# Designing a Minibinder for a Gamma-Glutamylcyclotransferase Family Protein from Bacillaceae

The target is a gamma-glutamylcyclotransferase family protein from Bacillaceae; the sequence shown may be one domain of it.

Target sequence: MKNTFKVFVYGTLLVDESNHHVAKPYLHSVEPGIVKGFLYTVGPYPALLADPNGMEIKGEWFTVDAVGLKRMDELEGYHENRDQNYYERIIINDCYSNAEGFVYVFKEEQVAGLDLIECGSWRDYRNNK

Starting binder, the first reference: MPAELLVELKGKTENSRVEIEVYRFEENGETRYRLVVFSEEAGVDEEADLSKEEFGQQAPDLHILVNTNKALTKAQKRRLFSLIGEFFGH

Structure prediction before any mutation:
């Protein structure tokens, strides 16, 4: 039975960001990572549209236990038995390493008209505004 | 206790009107939410009194309705997205 999960985070869950405390008690390791897609801002938090032909998006691979994954699902508004969730949870691969795991994403209709974070980093975006 | 208005969004173009309100109130010791949604563009005219959990389950559809609405400004949309984020601990 699998006891740990990799999750790519890119927003408020990042180390030293406002919601990191949600994952921190269950966190086994953190490694920098990069995935492909388009990063948007809804204002107080970002959202990723995953796309293998998109831009490089900077973030962190968290390794968490099952309780940690459940807590992160709750934060993101995801439940596997719902027809619709605020963020959806999908599988994604790192651009350069062999890391593979979950990421929380918006759908295309959720990002329509939102501002693109052209630098591909939520942390850099917040620090430069 | 009277209801507290958390968010009020009103928008109008020549061809469309939208009005979204979210209230918080107490009922029998429980915190509840009133969601009022009117949108000519989407053909929606609904009002519901909801638990916190029920409001959270409405959030994806509410986000899409607001995000795609042409009569709301970016700042108005951001106010609603911020409220939705609070329900999930963002």

Every structure and every verdict below is a prediction model's opinion of the interface, not a laboratory measurement, so whether any of these designs really binds is unknown.

## 1. A3->E, R32->K, P60->I

This variant changed three binder residues: A3 in a loop, R32 in a strand and P60 in helix 1. Together the substitutions are predicted to be helpful, and the variant became the reference. Neither residue 3 nor residue 32 had a lasting target contact before or after. P60 had rested on the target's Q84, N85 and Y86; I60 rested on Q84, Y86 and Q110. Elsewhere, binder F88 gained contact with E76, while N67 lost a hydrogen bond to the backbone of E109 and R78 came near the like-charged K129. Isoleucine's greasy side chain may suit the ring of Y86, but the three changes were not separated.

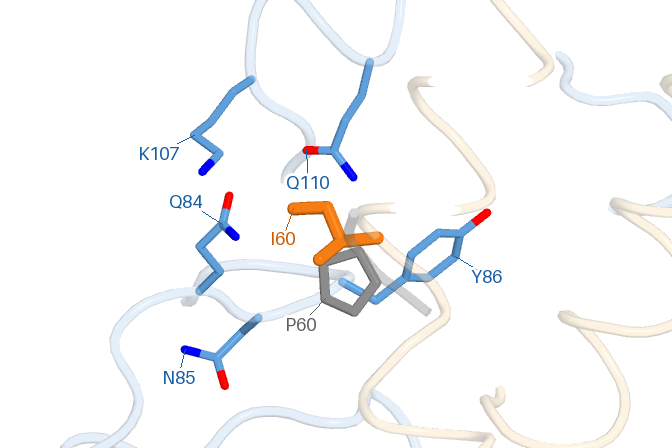
Close-up of P60->I with target residues Q84, N85, Y86, K107 and Q110; the old side chain is gray, the new one orange and the target blue. Here and below, any dashes link polar atoms that lie close in one sampled model; the text follows the consensus of the predictions, so the two can differ.

## 2. D61->N

Here a single substitution in helix 1 replaced a negatively charged side chain with a neutral one of similar size. It is predicted to be helpful, and N61 was carried forward. D61 had made a hydrogen bond to the target's Q84; N61 kept only a faint contact there. The gains lay nearby: A59 now rested on Y86, T68 on A112, and N67 regained its hydrogen bond to the backbone of E109. Binder R78 also moved away from K129. The improvement may therefore owe more to these neighbors than to residue 61's own contact.

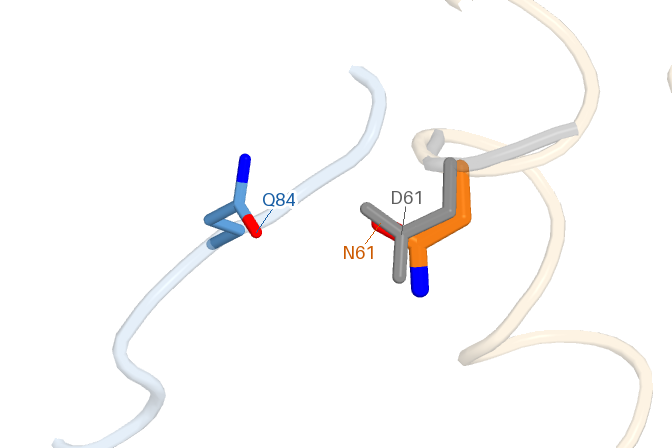
Close-up of D61->N beside target residue Q84.

## 3. K74->A, F88->W

This variant shortened a lysine in helix 2 to alanine and exchanged one aromatic residue for a larger one in the loop near the binder's C-terminus. The pair is predicted to be harmful, so the reference stayed as it was. K74 had formed a salt bridge with the target's D115, and A74 made no lasting contact. W88 touched the same residues as F88 had: E76, G77 and Y86. A59 and I60 both lost Y86, and G89 lost a backbone hydrogen bond to T12, although H90 gained contacts with N19 and L75. Losing the charge pair is a likely contributor, since alanine cannot replace it, but the tryptophan was not tested apart.

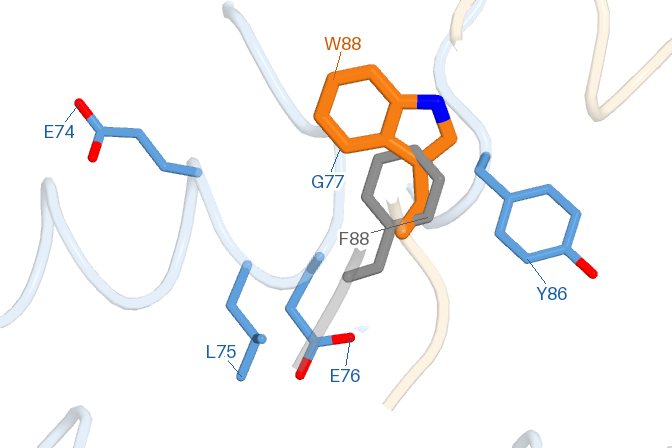
Close-up of F88->W with target residues E74, L75, E76, G77 and Y86.

## 4. I60->L, H90->F

One greasy residue replaced another in helix 1, and phenylalanine replaced histidine at the binder's last position. The combination is predicted to be harmless, with no clear change either way, and the reference was kept. I60 had touched Y86 and Q110; L60 touched Q84 and Q110. F90 retained Y45 and Y87 and added L75, E76 and Y86, but the backbone hydrogen bonds of residue 90 to T12 and E76 gave way to one to N19. A59 also lost Y86, and G89 lost its bond to T12. Broader aromatic contact may have offset the lost hydrogen bonds.

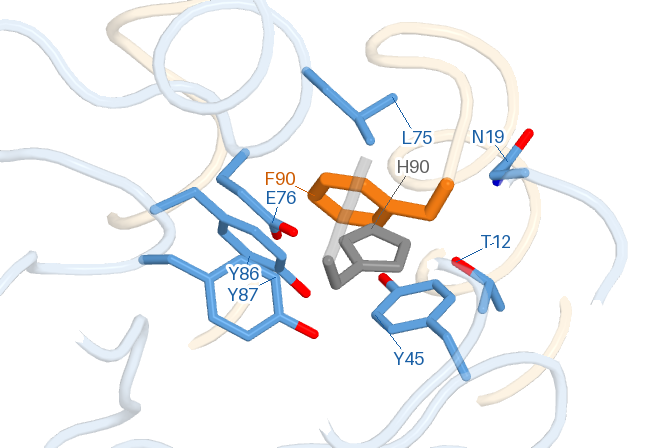
Close-up of H90->F, with the old binder laid onto the new pose, showing target residues T12, N19, Y45, L75, E76, Y86 and Y87.

## 5. H63->Q

This substitution, made alone, put a flexible amide in place of an aromatic ring in the middle of helix 1. It is predicted to be harmful, and H63 was retained in the reference. H63 had contacted Y86, F106 and Q110, with hydrogen bonds to Y86 and to the backbone of Q110. Q63 kept all of this except the bond to Y86. Around it, I64 gained Q110 and N67 gained L114, but N67 lost its hydrogen bond to the backbone of E109. Histidine probably suits this spot because it is both aromatic and polar, beside two aromatic target residues and a polar one.

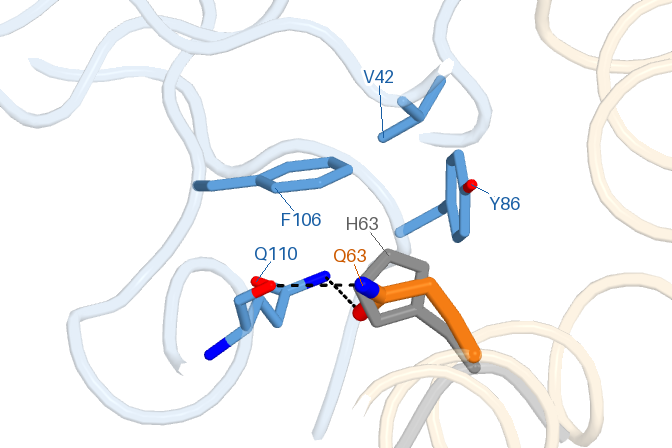
Close-up of H63->Q with target residues V42, Y86, F106 and Q110.

## 6. A42->T, G56->S

Two small residues, A42 in a loop and G56 in helix 1, were each replaced by a slightly larger, polar one. The pair is predicted to be very helpful, and the variant became the new reference. Neither position had a lasting target contact before or after. The visible gains were elsewhere: I64 reached Q110, R78 made a hydrogen bond to the backbone of G43, and F81 added P44. The contacts do not show how two distant substitutions brought this about, or which of them mattered.

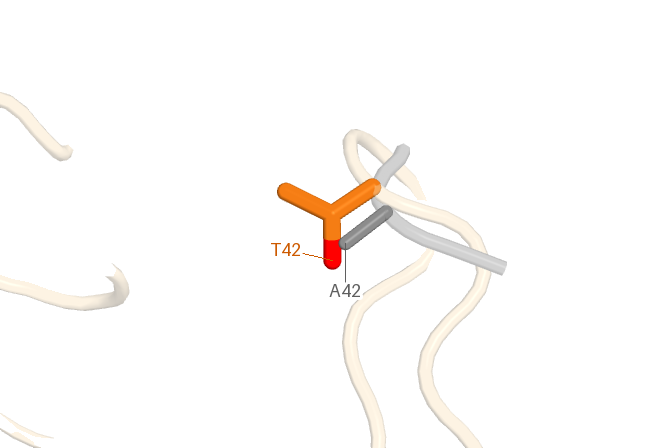
Close-up of A42->T, where no target residue is close enough to be drawn.

## 7. R78->Y, G85->P

Both substitutions fell in helix 2, one exchanging a charged side chain for an aromatic one and the other placing proline within the helix. The pair is predicted to be very harmful, and the reference did not change. Y78 still rested on G43 and P44 but lost R78's hydrogen bond to the backbone of G43. P85 lost G85's faint contact with Y45. Farther away, A59 lost Y86, and N67 lost its hydrogen bonds to the backbones of E109 and Q110. New contacts from H63 to V42 and N67 to L114, and a hydrogen bond from H90 to the backbone of L75, did not compensate. Proline fits poorly inside helices and may have contributed, though the pair was not separated.

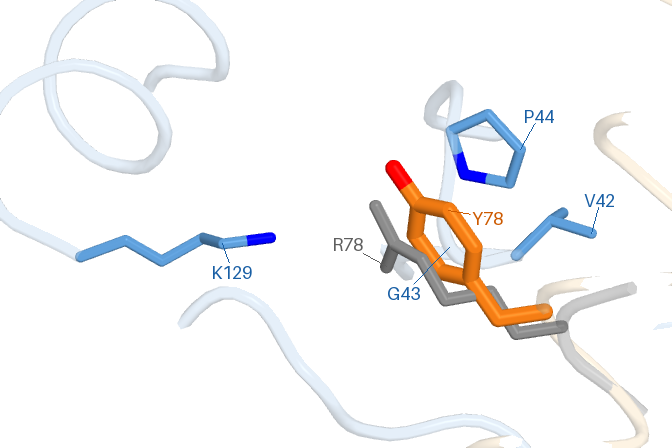
Close-up of R78->Y with target residues V42, G43, P44 and K129.

## 8. I60->T, I64->L, N67->D

Three positions along the target-facing side of helix 1 changed together. The set is predicted to be harmful, and the reference was kept. T60 held Q84 and gained a hydrogen bond to the backbone of N85, but lost Q110. L64 kept I64's contacts with E109 and Q110. N67 had made hydrogen bonds to the backbones of E109, Q110 and A112; D67 made them to A112 and G113 instead. In the C-terminal loop, F88 lost Y87, while G89 and H90 lost backbone hydrogen bonds to E76 and T12. The negative charge of D67 may be unwelcome near E109, but no one change can be blamed.

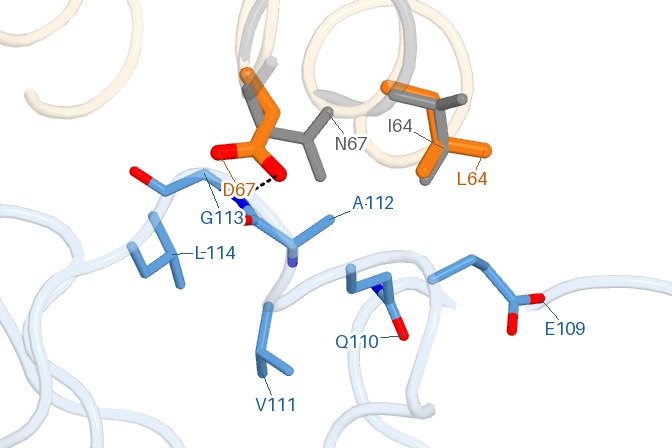
Close-up of N67->D and I64->L with target residues E109, Q110, V111, A112, G113 and L114.

## 9. I60->R, I84->A, G85->E

This variant put charged residues at positions 60 and 85 and trimmed isoleucine to alanine at position 84. It is predicted to be very harmful, and the reference remained in place. The model did not settle on a reliable placement, so there are no new contacts to interpret. In the reference, I60 rested on Q84 and Q110, I84 on Y86, and G85 lightly on Y45. Losing greasy surface at positions 60 and 84 could plausibly weaken the interface, but the share of each substitution is unknown.

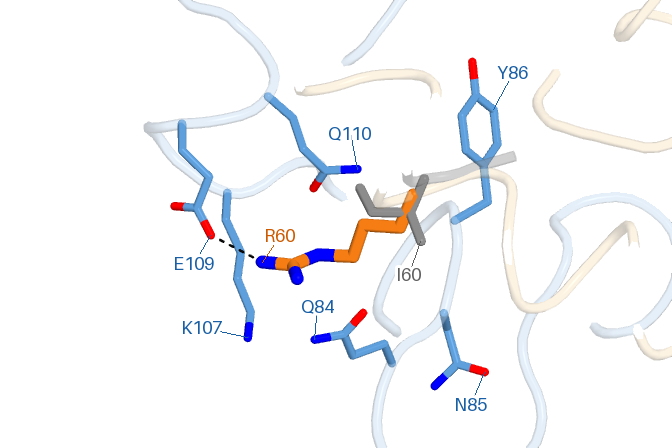
Close-up of I60->R with target residues Q84, N85, Y86, K107, E109 and Q110.

## 10. R78->H

Histidine replaced arginine in helix 2, with nothing else altered. The substitution is predicted to be harmful, so R78 stayed in the reference. H78 still rested on G43 and P44 but no longer made a hydrogen bond to the backbone of G43. In the C-terminal loop, F88 lost Y87 and G89 lost a backbone hydrogen bond to E76. One possible reading is that a polar ring sits poorly against P44 when it gains no hydrogen bond in return.

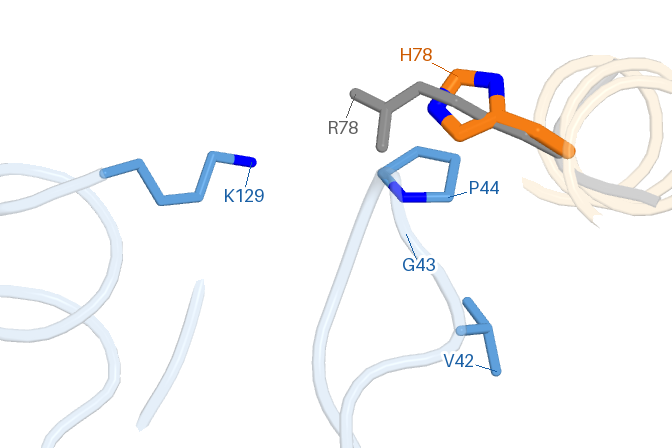
Close-up of R78->H with target residues V42, G43, P44 and K129.

## 11. I60->A, F81->N, G85->A

Two greasy residues were cut back or made polar, and G85 gained a methyl group. Together these substitutions are predicted to be very harmful, and the reference stood. A60 touched only Y86, having lost Q84 and Q110. F81 had rested on V42 and P44 and made a backbone hydrogen bond to Y45; N81 kept V42, adding a hydrogen bond to its backbone, but lost the rest. A85 did rest on Y45. H63 lost its hydrogen bond to Y86, and N67 lost those to the backbones of E109 and Q110, while both gained L114. A small polar side chain is probably a poor stand-in for phenylalanine beside V42 and P44, though the trio was not separated.

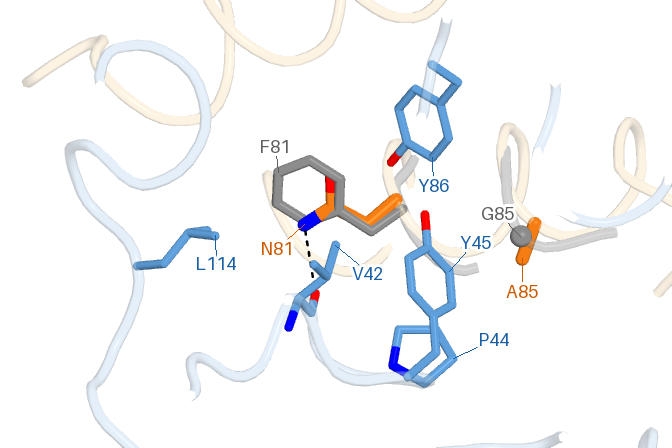
Close-up of F81->N and G85->A with target residues V42, P44, Y45, Y86 and L114.

## 12. T68->E, F88->L

A negative charge entered the loop after helix 1, and leucine replaced an aromatic residue in the C-terminal loop. The pair is predicted to be very harmful, and neither substitution was carried forward. E68 kept T68's contact with A112. L88 held G77 and Y86 but lost E76 and Y87. I60 also lost Q84, R78 its hydrogen bond to the backbone of G43, and G89 a backbone hydrogen bond to T12. Leucine is smaller than phenylalanine and not aromatic, which may explain its reduced reach, but the effect of E68 remains unresolved.

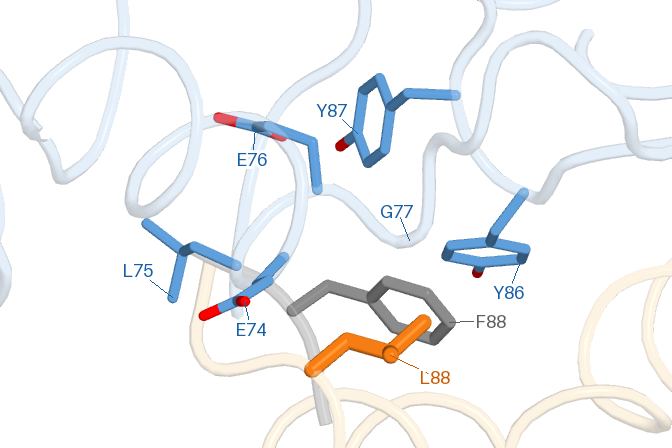
Close-up of F88->L with target residues E74, L75, E76, G77, Y86 and Y87.

## 13. I60->V, G89->T

Isoleucine was trimmed slightly at position 60, and G89, next to last in the chain, received a side chain. The combination is predicted to be harmful, and the reference was unchanged. V60 kept Q84 and Q110 and added Y86. G89 had made backbone hydrogen bonds to T12, N19, E76 and L75; T89 kept only the one with L75. Its side chain rested on L13, N19 and L75 and made a hydrogen bond to the backbone of L75. I64 lost Q110. The extra bulk may have disturbed a close backbone fit, although V60 changed at the same time.

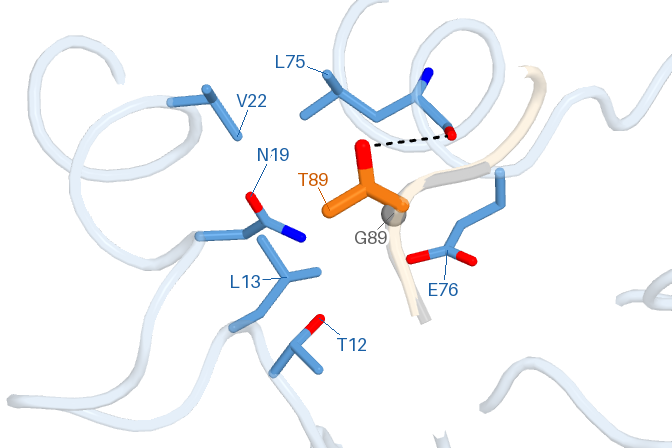
Close-up of G89->T with target residues T12, L13, N19, V22, L75 and E76.

## 14. R78->L, F81->L

Leucine replaced two neighbors on the target-facing side of helix 2. The pair is predicted to be harmful, and the reference was retained. L78 lost G43 and P44, along with the hydrogen bond to the backbone of G43, and rested on V42 instead. L81 kept V42 and its backbone hydrogen bond to Y45 but lost P44. S82 picked up P44, while T68 lost A112. Leucine's smaller, non-aromatic side chain may cover this patch less well than phenylalanine, but the two positions were not separated.

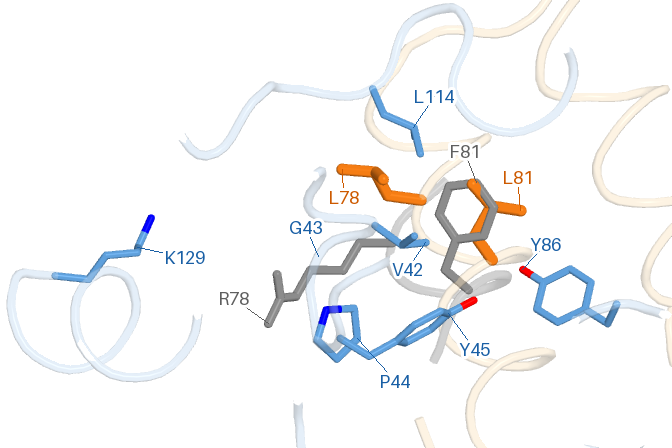
Close-up of F81->L and R78->L with target residues V42, G43, P44, Y45, Y86, L114 and K129.

## 15. A59->N, F81->L

This variant paired the leucine at position 81 with a larger, polar residue in helix 1. It is predicted to be very harmful, and the reference did not move. No dependable placement emerged, so the new contacts cannot be read. In the reference, A59 rested on Y86, and F81 on V42 and P44. Because F81->L was less damaging when paired with R78->L, N59 is a plausible contributor: it is bulkier and more polar than alanine beside Y86. That comparison is suggestive, not proof.

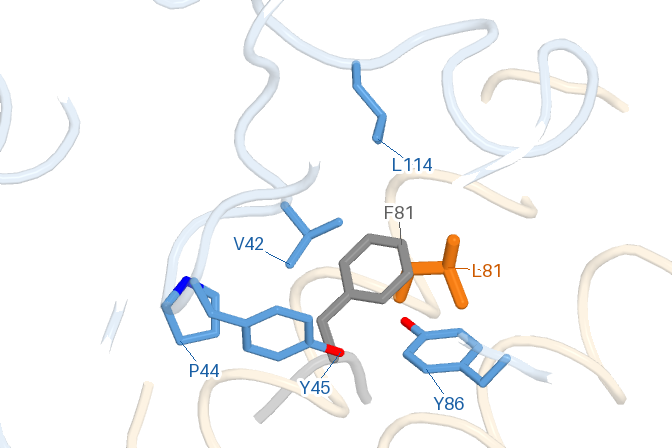
Close-up of F81->L, with the variant laid onto the earlier design's pose, showing target residues V42, P44, Y45, Y86 and L114.

## 16. N67->Q, I84->A, F88->L

Glutamine lengthened the side chain at position 67, while positions 84 and 88 received smaller greasy residues. The set is predicted to be very harmful, and the reference was kept. Again the model offered no trustworthy placement. The residues replaced had substantial roles: N67 made hydrogen bonds to the backbones of E109, Q110 and A112, I84 rested on Y86, and F88 on E76, G77, Y86 and Y87. Reduced greasy contact with Y86 is one likely cost, but the three effects cannot be divided.

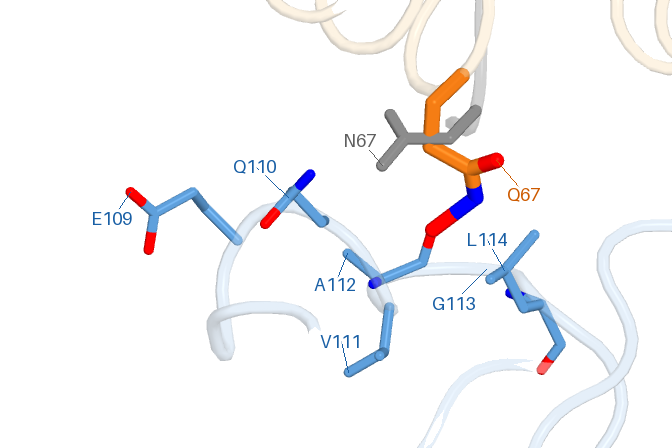
Close-up of N67->Q with target residues E109, Q110, V111, A112, G113 and L114.

## 17. F87->Y

This single substitution added one hydroxyl group to an aromatic ring near the end of helix 2. It is predicted to be very harmful, and F87 remained in the reference. F87 had only a slight contact with the target's L75, and the binder's new Y87 had none that lasted. Other residues lost more: I64 lost Q110, F88 lost the target's own Y87, and G89 lost its backbone hydrogen bond with L75. The added polarity may disturb the binder itself, but the contacts alone do not explain so large an effect.

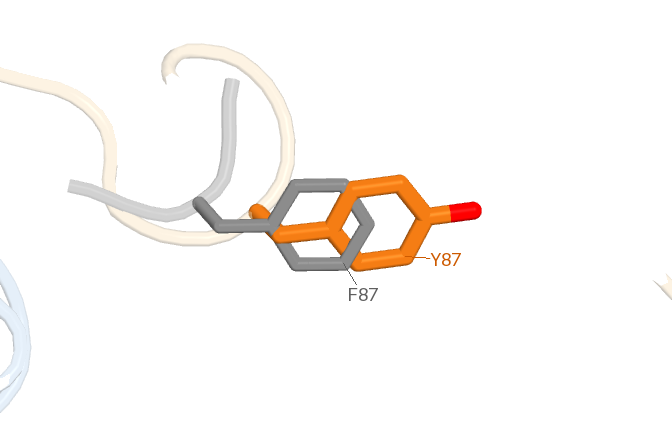
Close-up of F87->Y, where no target residue is close enough to be drawn.

## 18. R78->I

Isoleucine replaced arginine in helix 2, again as the only change. The substitution is predicted to be harmless, but it brought no gain, so R78 stayed. I78 rested on G43, giving up P44 and the hydrogen bond to the backbone of G43; F81 also lost P44. That hydrogen bond therefore does not seem indispensable in the model. A greasy side chain may be tolerated here because its neighbors include V42 and P44.

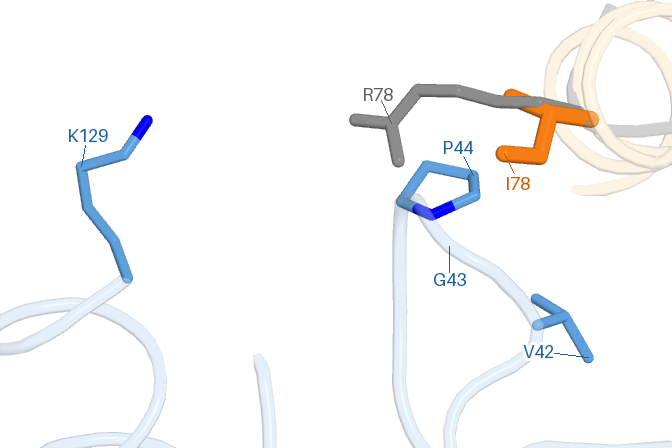
Close-up of R78->I with target residues V42, G43, P44 and K129.

## 19. T68->F, R78->I, F87->Y

The last variant joined two substitutions already seen alone to a large aromatic residue at position 68. It is predicted to be very harmful, and the reference was unchanged. F68 kept A112 and added E109. I78 made only slight contact with V42, G43 and P44, and the binder's Y87 had no lasting target contact. H90 gained L75, but A59 lost Y86, I64 lost Q110 and F81 lost P44. Since F87->Y was very harmful alone and R78->I harmless, the tyrosine could account for the result; the effect of F68 remains unknown.

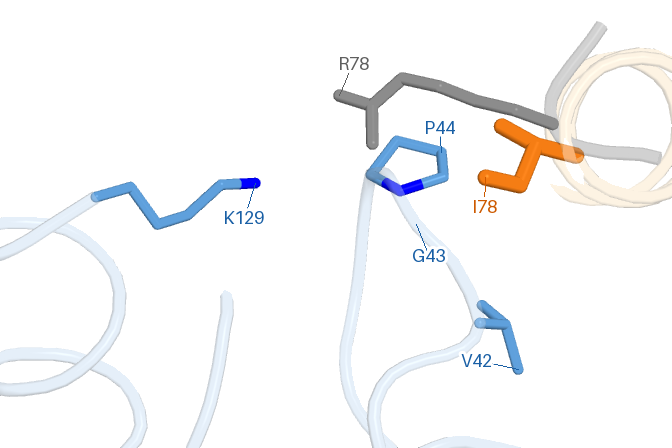
Close-up of R78->I in this triple variant, with target residues V42, G43, P44 and K129.

## The final design

The overall best is the reference set by A42->T and G56->S, which also carries A3->E, R32->K, P60->I and D61->N. It is predicted to be far better than the starting binder.

Final sequence: MPEELLVELKGKTENSRVEIEVYRFEENGETKYRLVVFSEETGVDEEADLSKEEFSQQAINLHILVNTNKALTKAQKRRLFSLIGEFFGH

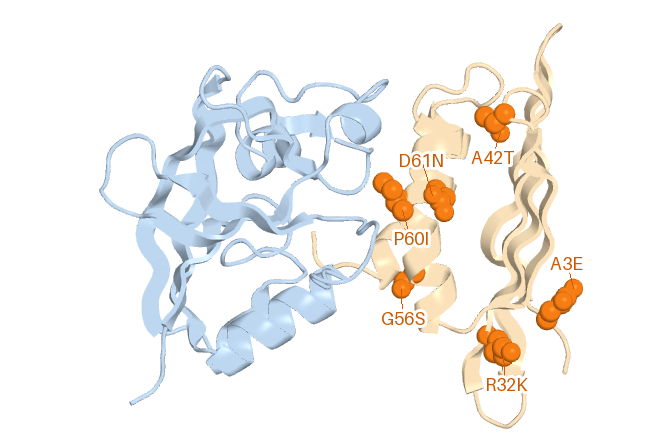
The whole final complex, with the target pale blue, the binder pale orange and the side chains that differ from the start shown as orange spheres.

## What this target wants from a binder

The predictions favor a helix 1 that presents a small residue at 59 and a greasy one at 60, near Y86, Q84 and Q110. Isoleucine served well at 60, and leucine was tolerated alongside H90->F. Position 63 favors histidine, whose replacement by glutamine was harmful on its own. Asparagine suits position 67, where it makes hydrogen bonds to the backbones of E109, Q110 and A112; aspartate and glutamine appeared only in harmful combinations.

In helix 2, K74 offers a positive charge to D115. F81 covers V42 and P44, and I84 rests on Y86. Replacements at these three positions always came in harmful combinations, so keeping the originals is prudent rather than proven. Position 78 accepts arginine or isoleucine, but not histidine. F87 should stay phenylalanine, even though it scarcely meets the target.

In the C-terminal loop, the predictions favor an aromatic F88 near Y86 and Y87, and a G89 free to make backbone hydrogen bonds. The things to avoid are polar or undersized replacements on the greasy patches, added bulk at 89, and proline or charge at 85, with the caution that most of these were tested only in company. Finally, residues away from the interface deserve attention too: the largest predicted gain came from positions 42 and 56, which do not touch the target.